User: How can a binder grip a site where greasy side chains lie beside positively charged arginines? The target is a bacterial ribosomal RNA adenine methylase transferase N-terminal domain-containing protein.

Target: MNRFHLWICRSVLWKAALRYRLLPRLLNNVNLGSDLIEVGPGPGLTTDILRKRFSRVTALEVDPVLAQKLKQRLRTTKVRVVQGDATAMPFKDNTFSGAVALTMLHHVPSSALQDRLLTEVYRVLQPGGTFAGTDNISNWLLTLIHLNDTLVAIDPATFSQRLQAAGFVGVKVTRTGRRFYFVATRPY

Starting 91-residue minibinder: DPKKLRKIFFKSHKKLVKILKKKGKKAIKKELKKFYDEVWSFVYDGKEPPSDDGFDFIYKQYEKDADIRPDDELIDLAFDVNLDVFYYISM

Predicted structure:
Amino acid sequence: MNRFHLWICRSVLWKAALRYRLLPRLLNNVNLGSDLIEVGPGPGLTTDILRKRFSRVTALEVDPVLAQKLKQRLRTTKVRVVQGDATAMPFKDNTFSGAVALTMLHHVPSSALQDRLLTEVYRVLQPGGTFAGTDNISNWLLTLIHLNDTLVAIDPATFSQRLQAAGFVGVKVTRTGRRFYFVATRPY
Amino acid sequence: DPKKLRKIFFKSHKKLVKILKKKGKKAIKKELKKFYDEVWSFVYDGKEPPSDDGFDFIYKQYEKDADIRPDDELIDLAFDVNLDVFYYISM
């Protein structure tokens, strides 16, 4: 089987994982409101699911090629695709009712930049807005698939403190298997 | 055909969940091997694995994960090993 067909197969399985495992677990216990920012959509597999569940979805992607491809692919939808840096987001304070980051934080090239991203999510959320997400805990498969890519793993044991340092309250970080899930609220 | 893979994947996942719940974490080896061979055949155009080495590696990683996984995560454990098989074979 050629590499393009394998990529399609991986995408189909991952989209099923998002739809039936990751997103229900993430979303069933949180209120993200109706005006959502997705940080780091990549090829937009999560975006395809989110746009059917939320009235407004803004997808912020740092890679200009991925952003352009996603923008073109979603041009007939209501999704707003914005190319930009999540550590310095091109949005005003108090814009979004909710924010999500799925499997993208470990691609941010340093812990300091990850913390700036958390601060920017706080800034662009409305007061009372919720930030929810998931990422991988370091494991043999994660290391193997990132041999030629950026991997700055998140330590779930310290991530609560990092969210609190960015100003979030009601912080919950839950480990399940080789992933962790988090929910945090910008206070009123 | 991505639809054929999806059917193979979720058929195995359902069986693994049943085995995990009724018989325990070590009872899945035979069913997991069947899934490994089906995925190999899917990726390599009907061919069989050249040896058991790849499956033995995957099963060893599964055993390590299963040993530390709480009993209320069995559905996730099954899903993770099904994903590991596909990603490992297709890598």

Reply: It must cover nonpolar surface while compensating polar groups for the water they lose. All structures and binding outcomes here are predictions, with no measurements behind them. Each trial alters the best binder so far, called the template.

User: Is it true, as my colleague thinks, that aspartate in place of Ile75 weakens binding?

Reply: No, predicted binding is stronger. Ile75, on binder helix 4, has no steady target contact. Aspartate forms salt bridges with target Arg21 and Arg25, plus a backbone hydrogen bond to Arg21. This charge pairing probably explains the gain, and the variant becomes the template.

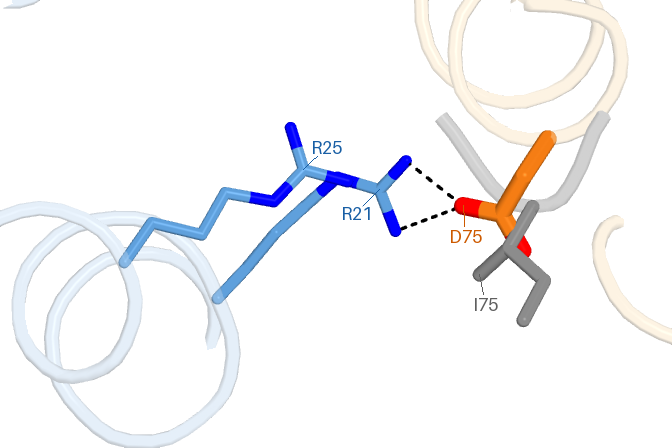
Aspartate (orange) in place of Ile75 (gray), with target Arg21 and Arg25 (blue). Here and below, any dashes link polar atoms that lie close in one sampled model; some don't hold up in repeat predictions, and the text doesn't count them.

User: Is tyrosine in place of Asp84 bad news for binding?

Reply: Yes, it is predicted to be far worse. Asp84, on helix 4, rests against target Trp140 and pairs with Arg178. The variant has no reliable pose, so lost charge and added bulk are only plausible causes. Asp84 stays.

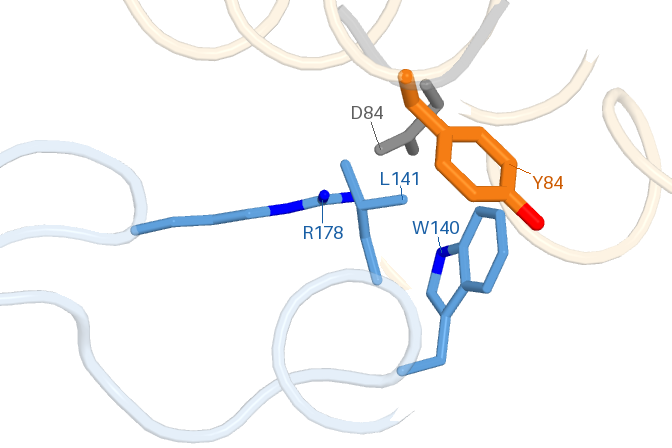
Tyrosine in place of Asp84, laid onto the template's pose, with target Trp140, Leu141 and Arg178.

User: Suppose the binder has valine in place of Arg6. What happens?

Reply: Binding is expected to improve. On helix 1, arginine touches target Val12 and Ala16; valine meets Leu13 as well. A compact nonpolar side chain seems to suit this greasy patch, and Val6 joins the template.

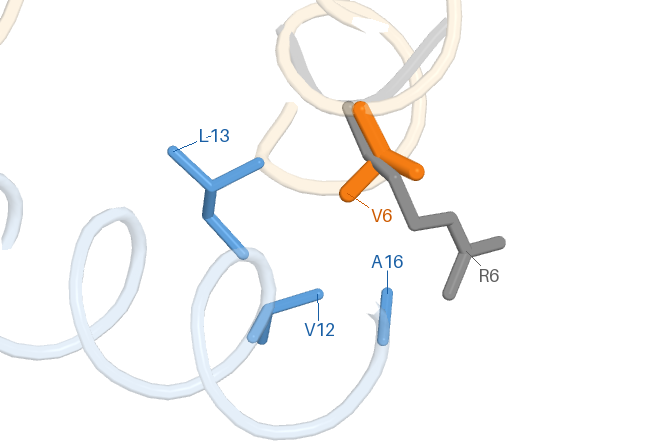
Valine in place of Arg6, with target Val12, Leu13 and Ala16.

User: Together, do phenylalanine in place of Tyr62, glutamate in place of Asp65 and valine in place of Phe86 enhance or reduce affinity?

Reply: They are expected to enhance it. On helix 3, position 62 has no steady target contact either way, while the longer Glu65 keeps the salt bridge to target Arg178 and adds packing against it. On helix 4, Val86 retains target Leu13 but gives up Arg10, which binder Tyr87 now touches. All three substitutions enter the template, though none can be credited alone.

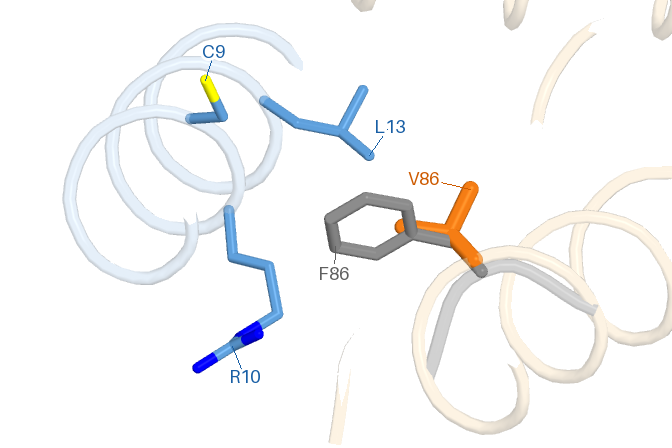
Valine in place of Phe86, with target Cys9, Arg10 and Leu13.

User: Is glutamate in place of Asp75 an improvement over the template?

Reply: No, it is a predicted step backward. Glutamate keeps the bonds to target Arg21 but loses the salt bridge to Arg25. The shorter aspartate apparently places its charge better, and it stays.

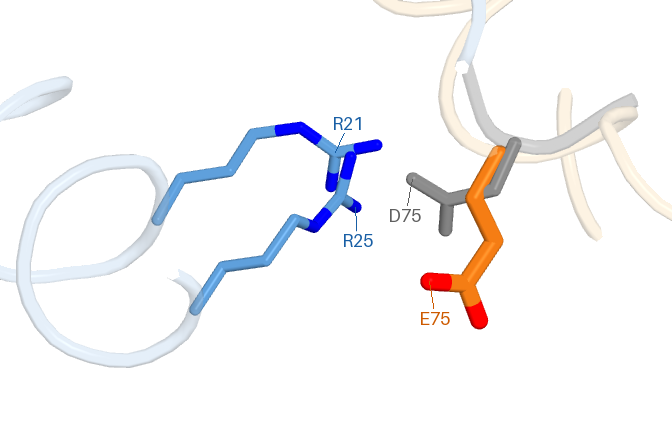
Glutamate in place of Asp75, with target Arg21 and Arg25.

User: My colleague expects poorer binding with methionine in place of Gln61, glutamine in place of Glu65 and methionine in place of Asp84. Is that so?

Reply: Yes, predicted binding is far poorer, so the template stands. There, Gln61 on helix 3 and Asp84 contact target Trp140, while Glu65 and Asp84 pair with target Arg178. Removing both charges may be responsible, but the variant cannot be placed reliably and no substitution is isolated.

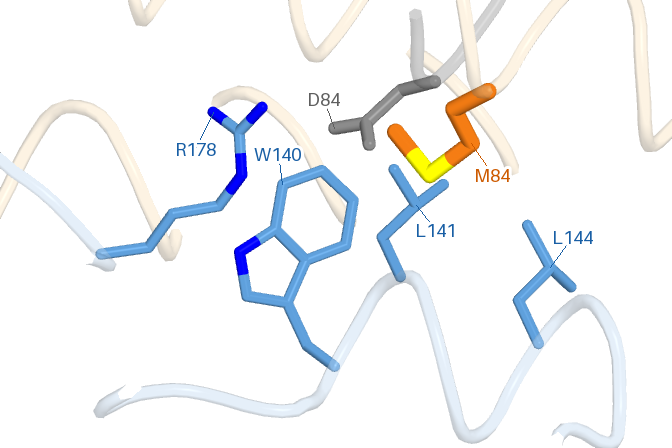
Methionine in place of Asp84, with target Trp140, Leu141, Leu144 and Arg178.

User: Is valine in place of Asp80 bad news?

Reply: Yes, modelled binding weakens, and Asp80 stays. This helix 4 aspartate lies against target Arg178; valine touches Gly177 too, but binder Arg69 and Glu73 lose that glycine as Asp72 picks it up. The cost may come from this rearrangement, or from removing negative charge near an arginine.

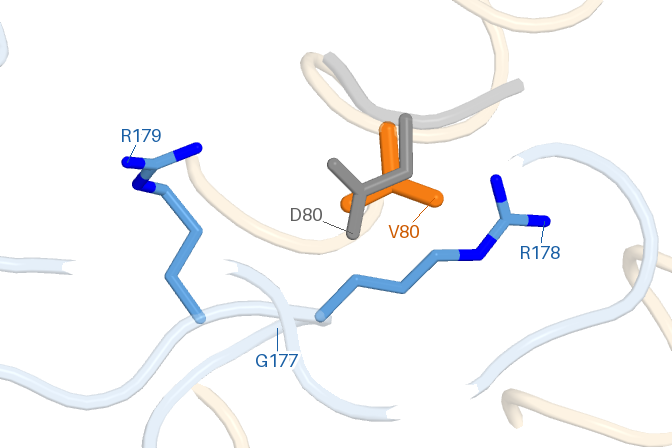
Valine in place of Asp80, with target Gly177, Arg178 and Arg179.

User: What happens with glutamate in place of Asp45?

Reply: Little change is predicted. Either acid in this binder loop only grazes target Met1, so extra length seems to offer nothing. The template is unchanged.

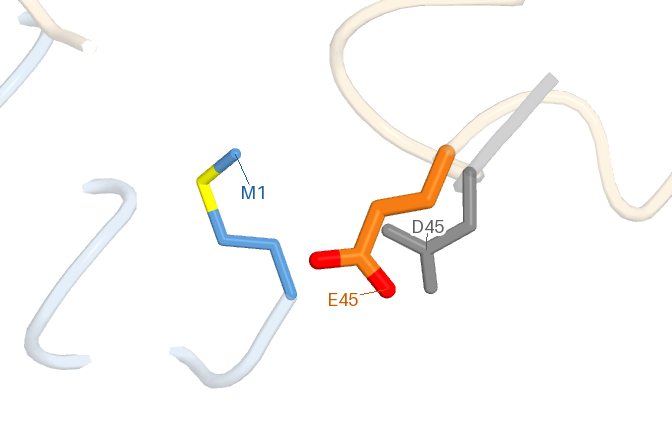
Glutamate in place of Asp45, with target Met1.

User: Is leucine in place of Asp76 expected to raise or lower affinity?

Reply: It is expected to lower it greatly. From helix 4, Asp76 forms salt bridges with target Arg21 and Arg25, hydrogen-bonds to Thr176 and touches Gly177. Leucine merely rests on Thr176, and binder Asp75 also loses its backbone hydrogen bond to target Arg21. Breaking this polar network is the likely cause, and Asp76 stays.

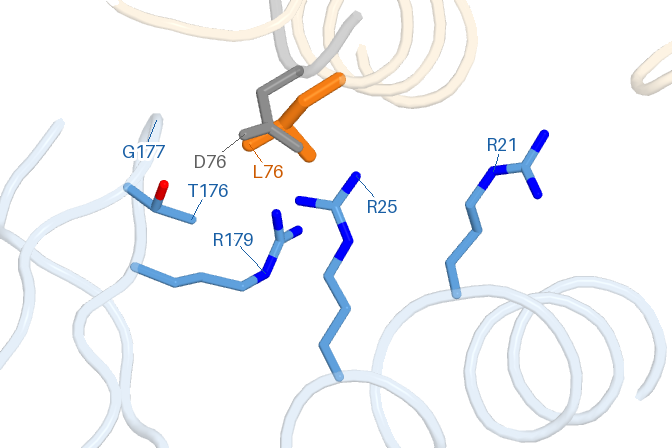
Leucine in place of Asp76, with target Arg21, Arg25, Thr176 and Gly177.

User: Does glutamate in place of Tyr87 improve on the template?

Reply: No, it is predicted to be on par and is not kept. This helix 4 position still touches target Leu141 and trades packing on Arg10 for a salt bridge. Meanwhile, binder Ser90 loses its hydrogen bonds to that arginine and Met91 leaves target Ile145, perhaps cancelling any gain.

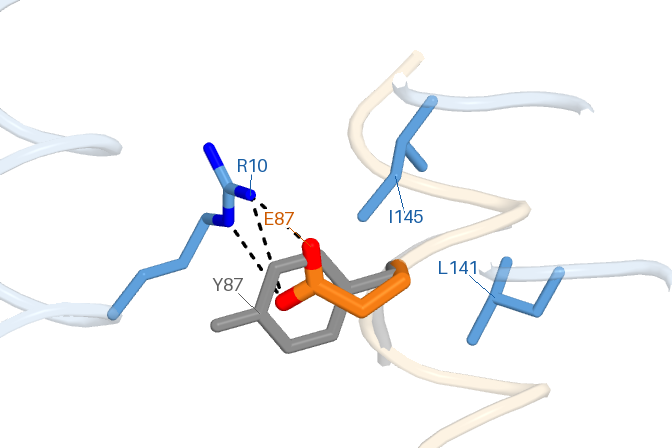
Glutamate in place of Tyr87, with target Arg10, Leu141 and Ile145.

User: My colleague thinks phenylalanine in place of Glu65, alanine in place of Asp75 and alanine in place of Ser90 together weaken binding. Do they?

Reply: Yes, predicted binding falls sharply, and the template stands. Phe65 loses the salt bridge to target Arg178, and Ala75 those to Arg21 and Arg25. Ala90, on helix 4, touches target Leu6 and Arg10 without serine's hydrogen bonds. The pose also shifts, and the individual costs cannot be separated.

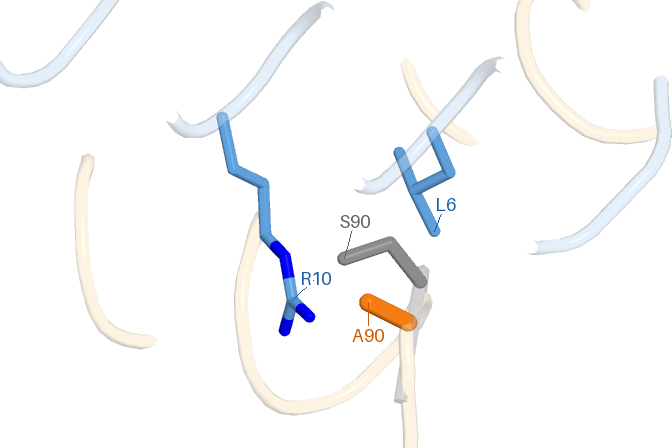
Alanine in place of Ser90, with target Leu6 and Arg10.

User: Is serine in place of Glu73 bad for binding?

Reply: It is predicted to be neither good nor bad. From a loop, Glu73 touches target Thr176 and hydrogen-bonds to the Gly177 backbone. Serine makes no lasting contact, though binder Asp76 now packs against that threonine. Glu73 stays, but appears dispensable.

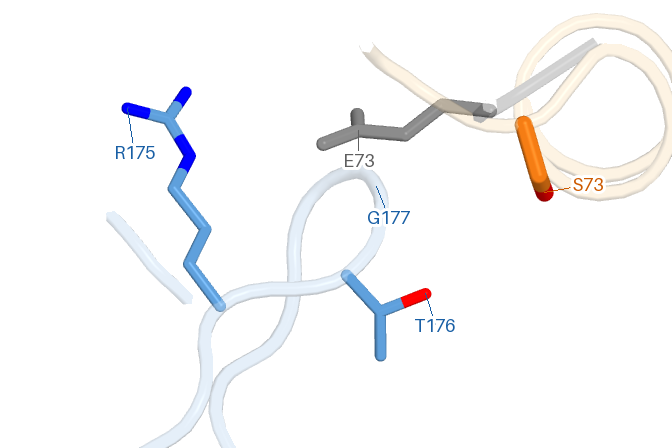
Serine in place of Glu73, with target Arg175, Thr176 and Gly177.

User: Suppose there is leucine in place of Arg69. What follows?

Reply: Computed binding hardly changes, so Arg69 stays. This loop arginine lies against target Gly177, near the like charge of Arg178. Leucine removes that repulsion but only brushes Gly177, so the effects may offset.

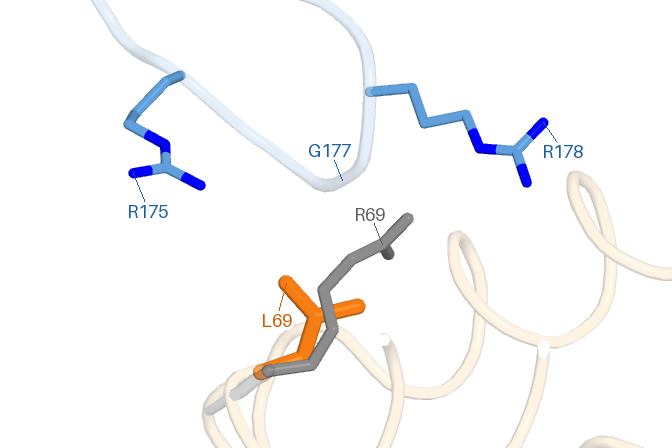
Leucine in place of Arg69, with target Arg175, Gly177 and Arg178.

User: Do leucine in place of Val6, tyrosine in place of Val43 and tryptophan in place of Asp75 together enhance or reduce affinity?

Reply: A large reduction is expected, and none is kept. Leu6 retains target Val12 and Leu13 but loses Ala16. Tyr43, on helix 2, touches target Met1 and Leu6 but lacks valine's backbone hydrogen bond to Met1. Trp75 forfeits the salt bridges to target Arg21 and Arg25. That loss fits the other results at position 75, although any of the three may contribute.

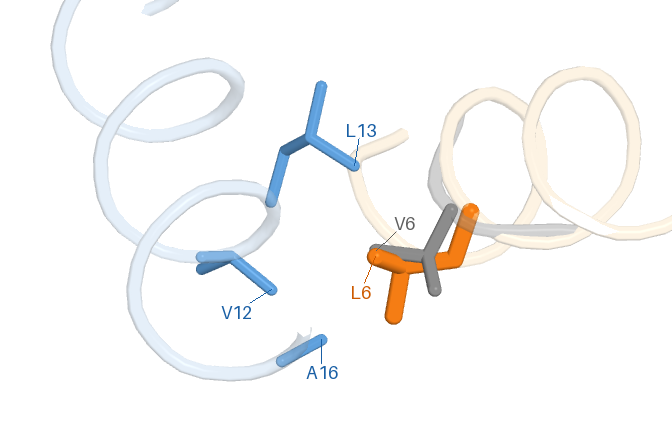
Leucine in place of Val6, with target Val12, Leu13 and Ala16.

User: Is glutamate in place of His13 an improvement?

Reply: No, predicted binding is comparable, and His13 stays. On helix 1, histidine scarcely reaches target Arg21, whereas glutamate forms a salt bridge with it. The contacts do not explain why this brings no gain.

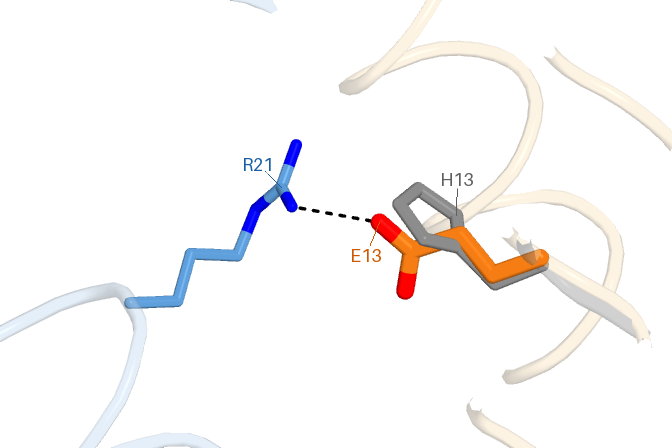
Glutamate in place of His13, with target Arg21.

User: Which design is best overall?

Reply: The template from the fourth trial, carrying Val6, Phe62, Glu65, Asp75 and Val86. It is predicted to bind far better than the start, with a confidently modelled interface.

Its sequence: DPKKLVKIFFKSHKKLVKILKKKGKKAIKKELKKFYDEVWSFVYDGKEPPSDDGFDFIYKQFEKEADIRPDDELDDLAFDVNLDVVYYISM

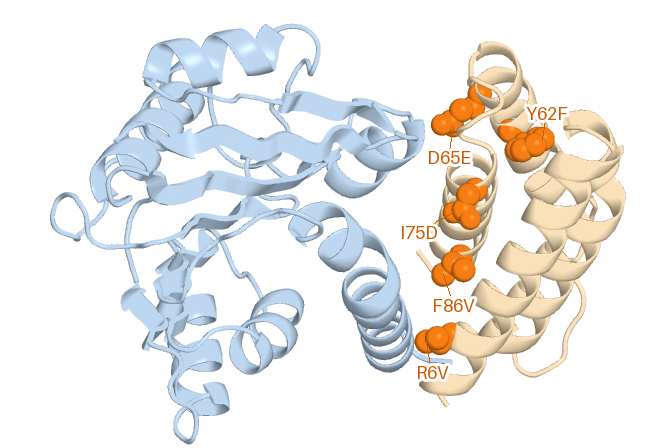
The final complex, with the target pale blue, the binder pale orange and side chains that differ from the start as orange spheres.

User: What does this target want from a binder?

Reply: The predictions favor well-placed acids: binder Asp75 and Asp76 facing target Arg21 and Arg25, and Asp80 and Asp84, probably with Glu65, around target Arg178. They also favor a compact nonpolar residue at binder position 6, against target Val12, Leu13 and Ala16. Other modelled contacts, not tested singly, include binder Phe57, Ile58 and Gln61 on target Trp140, and hydrogen bonds from Ser90 to target Arg10 and from the Val43 backbone to target Met1.

Binder positions 13, 45, 69, 73 and 87 tolerate the substitutions tried, and an extra salt bridge does not automatically help. The predictions argue against lengthening Asp75, even with its charge preserved, and against trading the key aspartates for nonpolar or aromatic side chains.